# Substitutions in a nanobody against a bacterial enamine/imine deaminase

Target, a bacterial enamine/imine deaminase: MTSNEPPFNWGVPWEDAYGFDQAQQVGDTVYISGQLPHDDKGLVGEGDLGKQLESTFEHLDGVLEHFGATRRQVVQTTVILVDLRENFDAAAAAHRAYFAGRRPTSTTFGVVDLAIPGQLVEISAVVRLDLPR

Starting nanobody, numbered sequentially along its chain: QLQLVETGGGLVKPGGSLRLSCVVSGFTLKYYWMAWVRQAPGKELEWVSSIRSIYSSTYYEDSVKGRFTISTDNAKNTLYLQMSSLKPEDTAVYYCARAGRYGDEGNFSHWGQGTQVTVSS

Predicted complex (target, then binder):
């Protein structure tokens, strides 16, 4: 076992209820669960993909900071969208802006629903800490 | 390194107001549970209010509800406590505190030096 950090969690109830962590470091690799546009009041930006993307990337930034990582060290993203045809271009633009310093690999696909009613986007990531910051 | 620096304390009459500030450096404030904790002379530490900005979470000790407001300015990495309708029993040293990890509520491991608030006729 080469992990030097305990798992990272936001402290939300579904971490225990569904038995998962927000992120785990194994060696130089950090695996990050899909980040949600959510706060204690519920969904952030209902009906507004732009606000949901902003919140989702804000959560991703918080996870990266916890591990001393930067966006340049992200090697893979998975972008999950509701209403893919309508929402693809806005999500792609936000993703491009967020990763302007270094491009990850990425898969984007559409789904019928996400976990929170009204949720339009969820983004997971994989980080390599041995890459240049 | 991590630093938390409180300012804004002072002497105020009952019924008055003060705003305390806590400027932090070495970490991004919005991701952590942050708190104000006070210690009156000869008393134990008393939790006052907590906030975690990324989750829009705020909590208050019962005796300060409706009188005190906790907030942040994330661009300035600063935590505030707006105190109004101050009473003599609010007299204390007020500390800014940070949780040890992002998800830990109530387990505060990093502290500022404190700022004195005195409410007196």

All structures and outcomes described here are computed predictions, and none is measured.

1. In terms of predicted binding, Y55W+Y102R is a large improvement over the starting design. In the binder's CDR2, Y55 lies against target W10, V12, D39, D40 and H59. W55 keeps these neighbours, reaches target H38, and trades a backbone hydrogen bond with D40 for bonds to H59 and the H38 backbone. In CDR3, Y102 contacts target F8, W10, G62 and H66, whereas R102 finds no lasting partner. The binder also shifts position. The larger indole plausibly fills its site better, although the two substitutions are not tested separately. Both are carried forward, and this candidate becomes the reference.

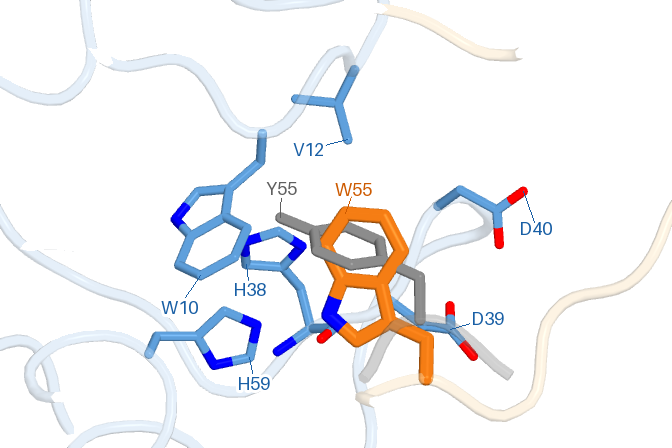
Y55W beside target W10, V12, H38, D39, D40 and H59, with the old side chain in gray, the new one in orange and target residues in blue. The close-ups each come from a single predicted structure, whose polar contacts are dashed; a bond that most other predictions lack is treated as absent in the text.

2. Relative to the reference, Y31S makes the predicted interaction weaker. The ring of Y31, in CDR1, rests on D61, G62 and E65 of a target helix, where the glycine leaves room for a close approach. Serine only grazes the target and is probably too short to cover this patch. Y31 stays.

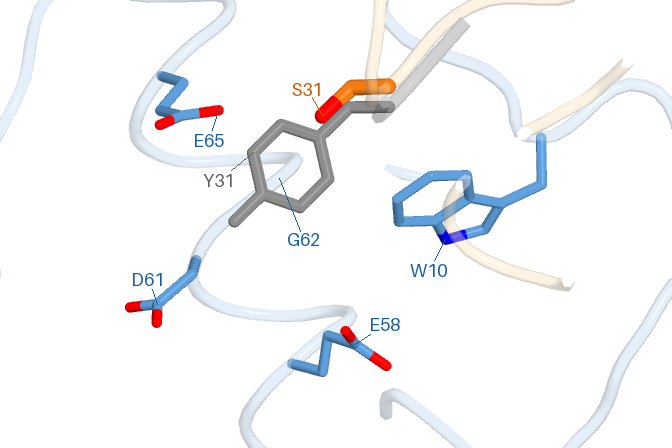
Y31S with target W10, E58, D61, G62 and E65.

3. Candidate R52H is modelled as a poorer binder than the reference. R52, in CDR2, leans on target W10 and hydrogen-bonds to its backbone, while histidine keeps the contact without the bond. Elsewhere, binder W55 regains its backbone bond with target D40, but binder T28, Y32 and W33 lose contacts with target E65, H66 and D40, respectively. The short, rigid imidazole may offer too little in return, and it is not adopted.

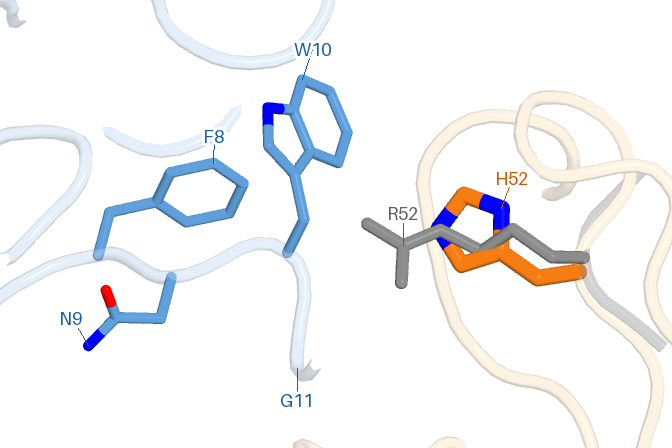
R52H with target F8, N9, W10 and G11.

4. The binder bearing I54S+W55H is predicted to fall far short of the reference. These adjacent CDR2 residues share partners: I54 touches target W10, E58 and H59, and W55 also meets W10 and H59. The candidate cannot be placed reliably on the target, so its new contacts are unknown. Both replacements are smaller and more polar, which suggests a loss of buried nonpolar surface, but neither can be blamed alone.

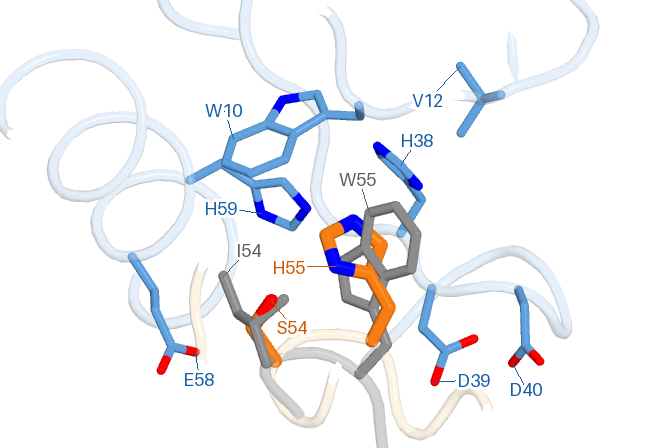
I54S+W55H with target W10, V12, H38, D39, D40, E58 and H59.

5. With Y31K+Y32M, the binder is expected to bind far worse than the reference. In CDR1, Y31 covers target D61, G62 and E65, and Y32 hydrogen-bonds to target H66. Lysine might seem suited to so acidic a helix, yet no dependable complex emerges. Removing both rings, along with a hydroxyl that methionine cannot replace, may cost more than the added charge returns.

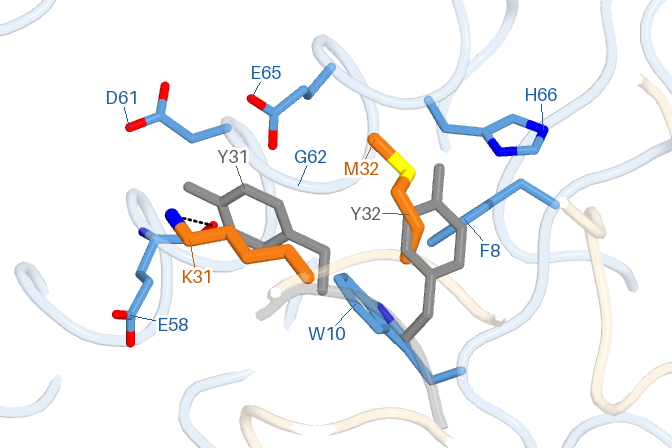
Y31K+Y32M with target W10, D61, G62, E65 and H66.

6. For predicted binding, Y31N is neither a gain nor a loss. Asparagine gives up the tyrosine's packing against target D61 and E65, but still touches G62 and forms a hydrogen bond to E65. Among other adjustments, binder R102 gains a salt bridge with target D40, and binder I54 loses contact with target H59. Read beside Y31S, this suggests that a smaller residue suffices if it can still engage the helix. The reference keeps Y31.

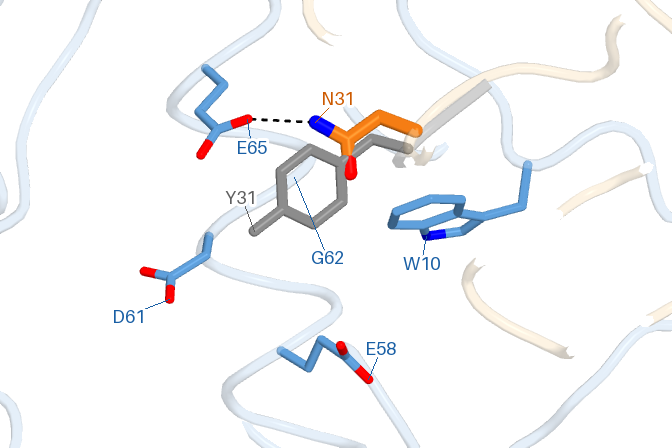
Y31N with target W10, E58, D61, G62 and E65.

7. Compared with the reference, W55E+G100N makes the computed interaction much weaker. Binder E55 hydrogen-bonds to target H38, H59 and the D40 backbone, but of the tryptophan's broad packing only the contact with H38 survives. It also brings a negative charge near target D39 and D40. In CDR3, G100 just brushes target G11, and N100 makes no persistent contact. Lost packing is a likely cause, though this candidate alone cannot apportion the damage.

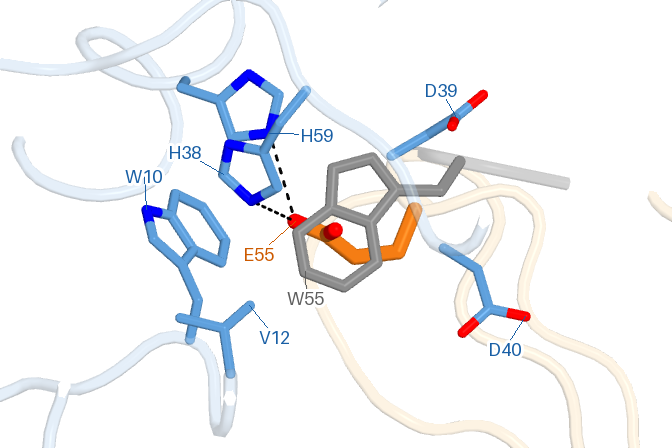
W55E with target W10, V12, H38, D39, D40 and H59.

8. Candidate S57G is predicted to be a severely compromised binder next to the reference. S57, in CDR2, hydrogen-bonds to target D40, and with glycine in its place the binder has no trustworthy placement. Glycine removes a hydroxyl well suited to a carboxylate and also frees the backbone. The size of the loss may therefore reflect both a missing bond and a loosening of the loop that carries binder I54 and W55.

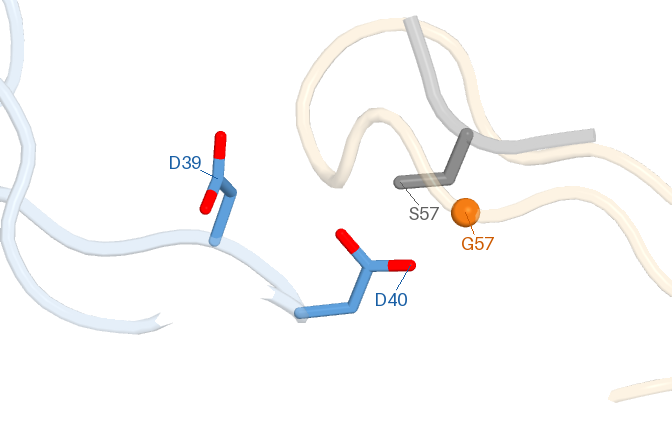
S57G with target D39 and D40.

9. The binder carrying I54R+Y59V underperforms the reference by a wide margin in the prediction. In the reference, binder I54 sits against target W10, E58 and H59, while binder Y59 both touches and hydrogen-bonds to target D40. The candidate's geometry is too uncertain to read. Arginine could in principle pair with target E58, but a long, charged side chain may fit badly where compact isoleucine sits. The share due to Y59V is unresolved.

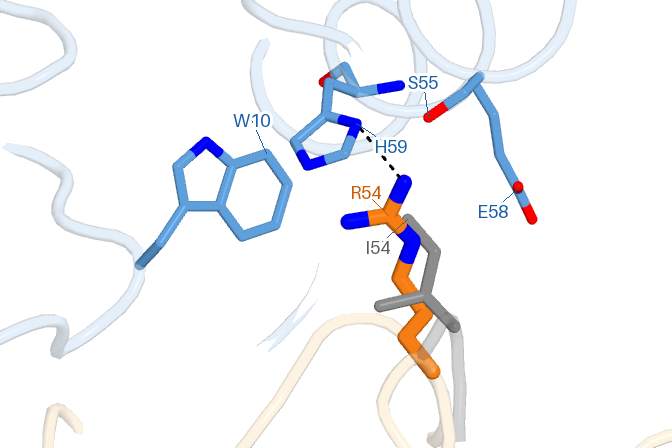
I54R with target W10, S55, E58 and H59.

10. If W55E is made alone, the binder is expected to bind worse than the reference. It shifts on the target, and E55 hydrogen-bonds to target H38, H59 and the D40 backbone while making none of the indole's packing contacts. Polar bonds apparently cannot replace aromatic surface here, particularly from an acid placed beside target aspartates. The loss is smaller than in candidate 7, implying that G100N adds a penalty in that pairing, which the contacts do not explain.

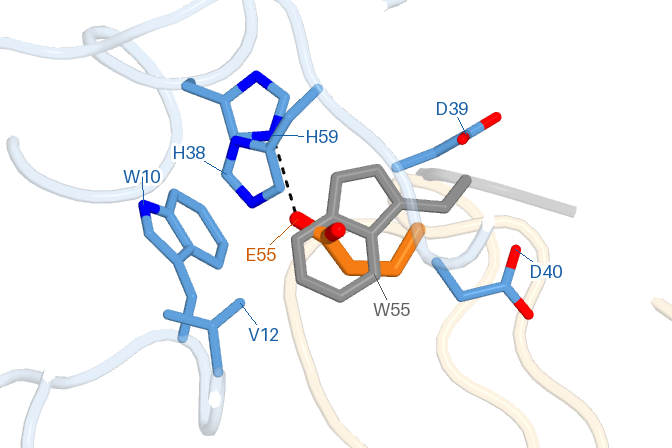
W55E among target W10, V12, H38, D39, D40 and H59.

11. In terms of modelled binding, Y32S+I54S is a long step backward from the reference. It replaces the CDR1 tyrosine that bonds to target H66 and the CDR2 isoleucine that lies against target W10, E58 and H59. No convincing arrangement of the complex results. Serine probably lacks the reach for the first role and the nonpolar bulk for the second. As in candidate 4, however, I54S comes with another substitution, so its own cost is unknown.

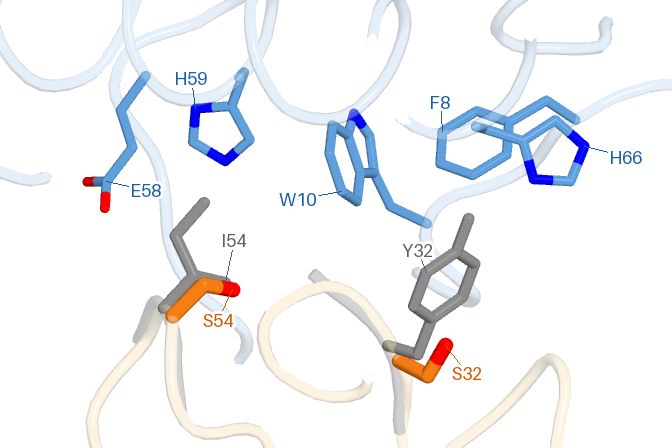
Y32S+I54S with target F8, W10, E58, H59 and H66.

12. Relative to the reference, I54Y+W55H greatly weakens the predicted interaction. Binder I54 and W55 jointly cover target W10 and H59, and their replacements yield no reliable contacts to compare. Tyrosine adds bulk at one position while histidine removes it at the next. Two aromatic rings are evidently not enough, and the site may depend on where the bulk lies and what shape it takes.

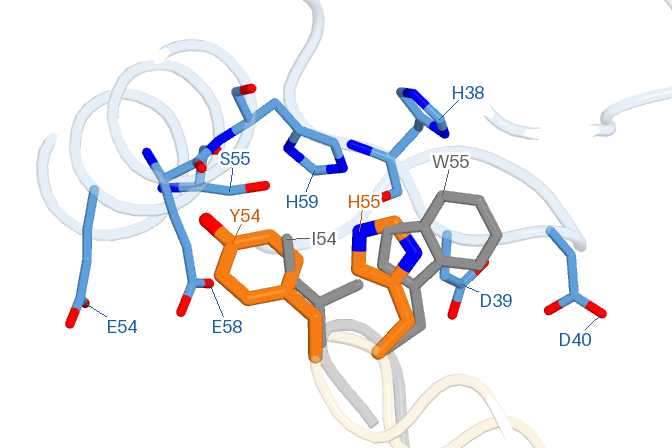
I54Y+W55H laid onto the reference's pose, with target H38, D39, D40, E54, S55, E58 and H59.

13. Candidate S57T behaves in the model as a weaker binder than the reference. Threonine preserves the serine's hydrogen bond to target D40 and adds packing against the same residue, so the contacts do not account for the result. One possibility is that a branched side chain sits less comfortably in this part of CDR2. Serine, preferred to both glycine and threonine, is retained.

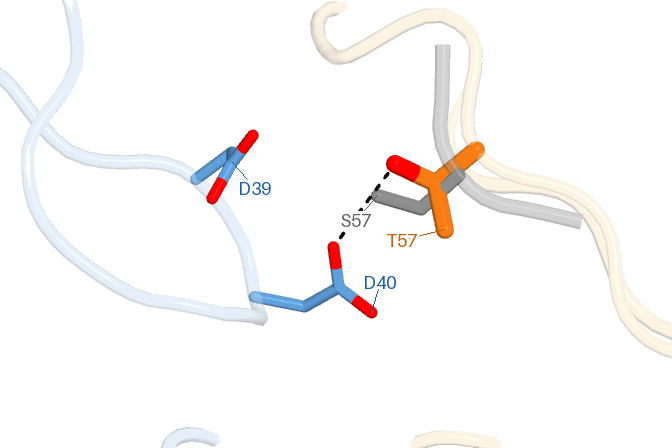
S57T with target D39 and D40.

14. The binder bearing Y59T+R101Q is predicted to perform like the reference. In CDR2, T59 loses the tyrosine's hold on target D40. In CDR3, the salt bridge from R101 to target D16 gives way to contact between Q101 and target H66. The binder resettles, with W55 bonding to the backbone of target D40 and S56 engaging target D39. These gains may offset the losses, and neither original side chain appears indispensable. The reference is unchanged.

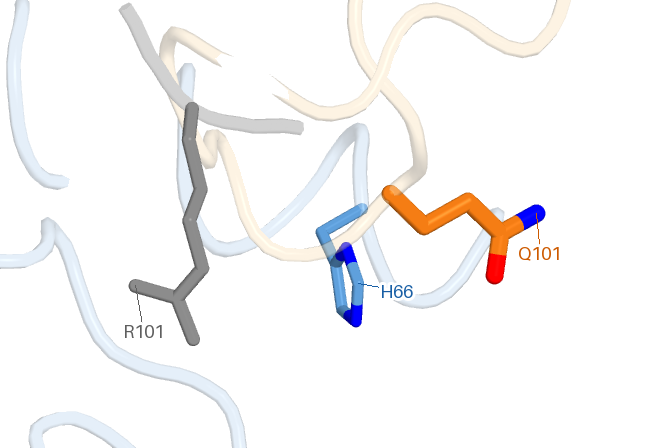
R101Q with target H66, the reference binder laid onto the new pose.

15. If R52K+W55Y is introduced, binding is expected to be far worse than in the reference. Lysine keeps the charge of binder R52 but lacks the guanidinium group suited to bonding with the backbone of target W10. Tyrosine offers less surface than tryptophan to the site around target H38 and H59. The candidate has no well-defined binding mode. Since the starting design does adopt one with Y55, that residue alone seems an incomplete explanation.

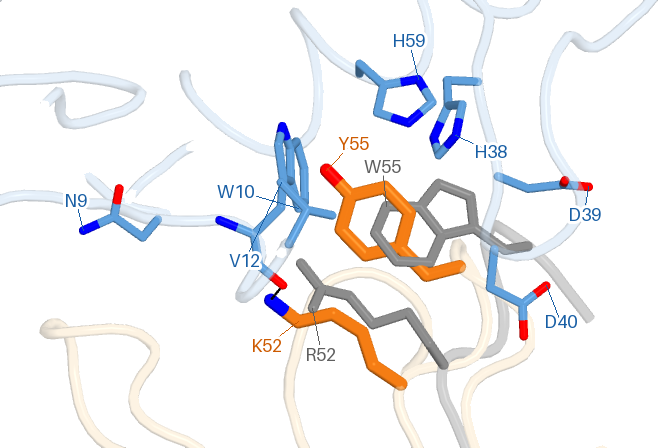
R52K+W55Y with target N9, W10, V12, H38, D39, D40 and H59.

16. For computed binding, K30P+R52Y is a major step back from the reference. K30, in CDR1, forms a salt bridge with target E58, and R52 engages target W10. Proline removes the charge and constrains the backbone, while tyrosine may be too bulky beside the target's tryptophan. With no credible model of this complex, either substitution or both could be responsible.

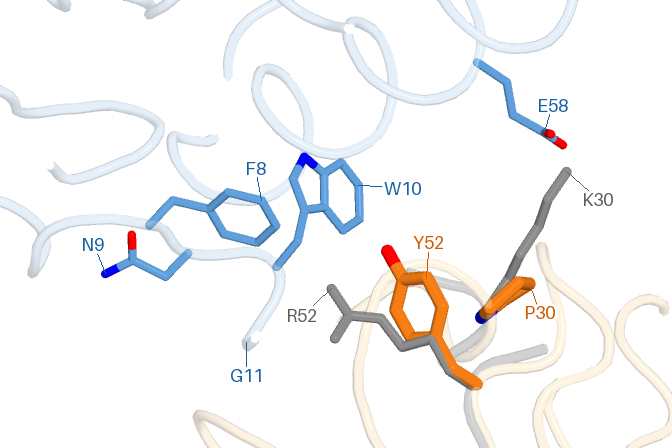
K30P+R52Y laid onto the reference's pose, with target F8, N9, W10, G11 and E58.

17. Relative to the reference, R52L makes the predicted interaction stronger. Leucine stays against target W10 and gives up the arginine's hydrogen bond to its backbone. The binder shifts, so that Y32 exchanges its bond to target H66 for bonding and packing with target E65, and W55 gains a backbone bond with target D40. R52H loses the same bond to W10 with the opposite outcome, so that bond does not seem decisive. Leucine's nonpolar shape may suit the indole better, and the new contacts of binder Y32 may also help. R52L is carried forward.

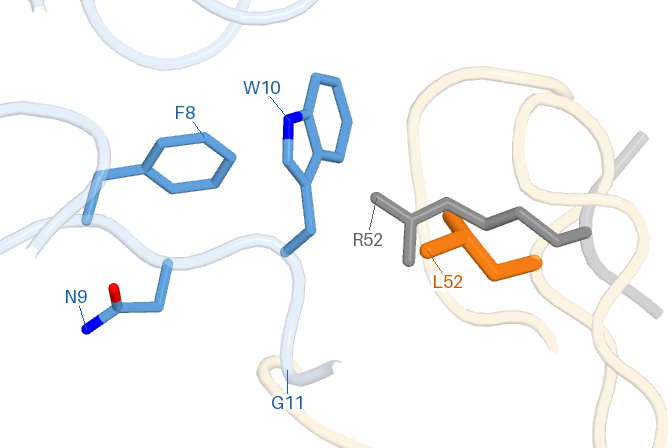
R52L with target F8, N9, W10 and G11.

The best design overall is candidate 17, which carries R52L+Y55W+Y102R. It is predicted to bind far better than the starting design, with moderate confidence in the modelled interface.

Final nanobody: QLQLVETGGGLVKPGGSLRLSCVVSGFTLKYYWMAWVRQAPGKELEWVSSILSIWSSTYYEDSVKGRFTISTDNAKNTLYLQMSSLKPEDTAVYYCARAGRRGDEGNFSHWGQGTQVTVSS

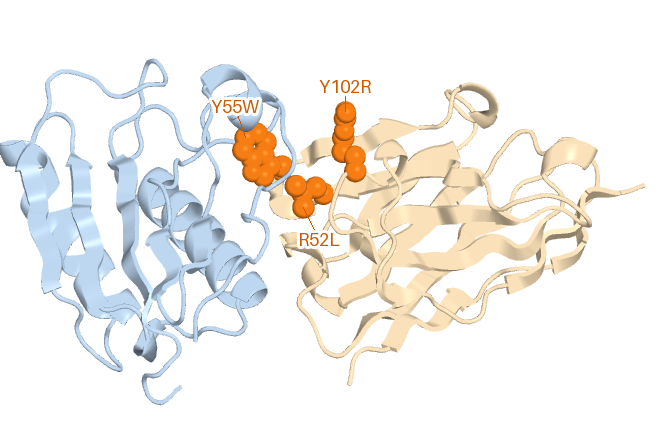
The whole final complex, with the target in pale blue, the binder in pale orange and the side chains of R52L, Y55W and Y102R as orange spheres.

Against this target, the predictions favor a binder whose CDR2 presents closely fitting nonpolar side chains. Tryptophan at position 55 spans target W10, V12, H38, D39, D40 and H59. Isoleucine at 54 meets target W10, E58 and H59, although the evidence for it comes only from paired substitutions. At 52, leucine is preferred to arginine or histidine beside target W10. Position 57 favors serine as a small hydrogen-bonding partner for target D40.

In CDR1, the favored residues complement the target's acidic helix. Binder T28 bonds to target E65, binder K30 pairs with target E58, and binder Y31 and Y32 cover target D61, G62, E65 and H66. Asparagine serves about as well as tyrosine at 31, while positions 28, 30 and 32 are not tested individually. CDR3 appears less demanding at 101 and 102, and Y59T is tolerated together with R101Q.

The predictions disfavor glutamate at binder position 55, especially with asparagine at 100, as well as serine at 31, histidine at 52, and glycine or threonine at 57. They also disfavor every tested pair that replaces binder K30, Y32, I54 or W55. Above all, they favor keeping nonpolar cover on target W10 and H59, with polar partners for target D40, E58 and E65 around it.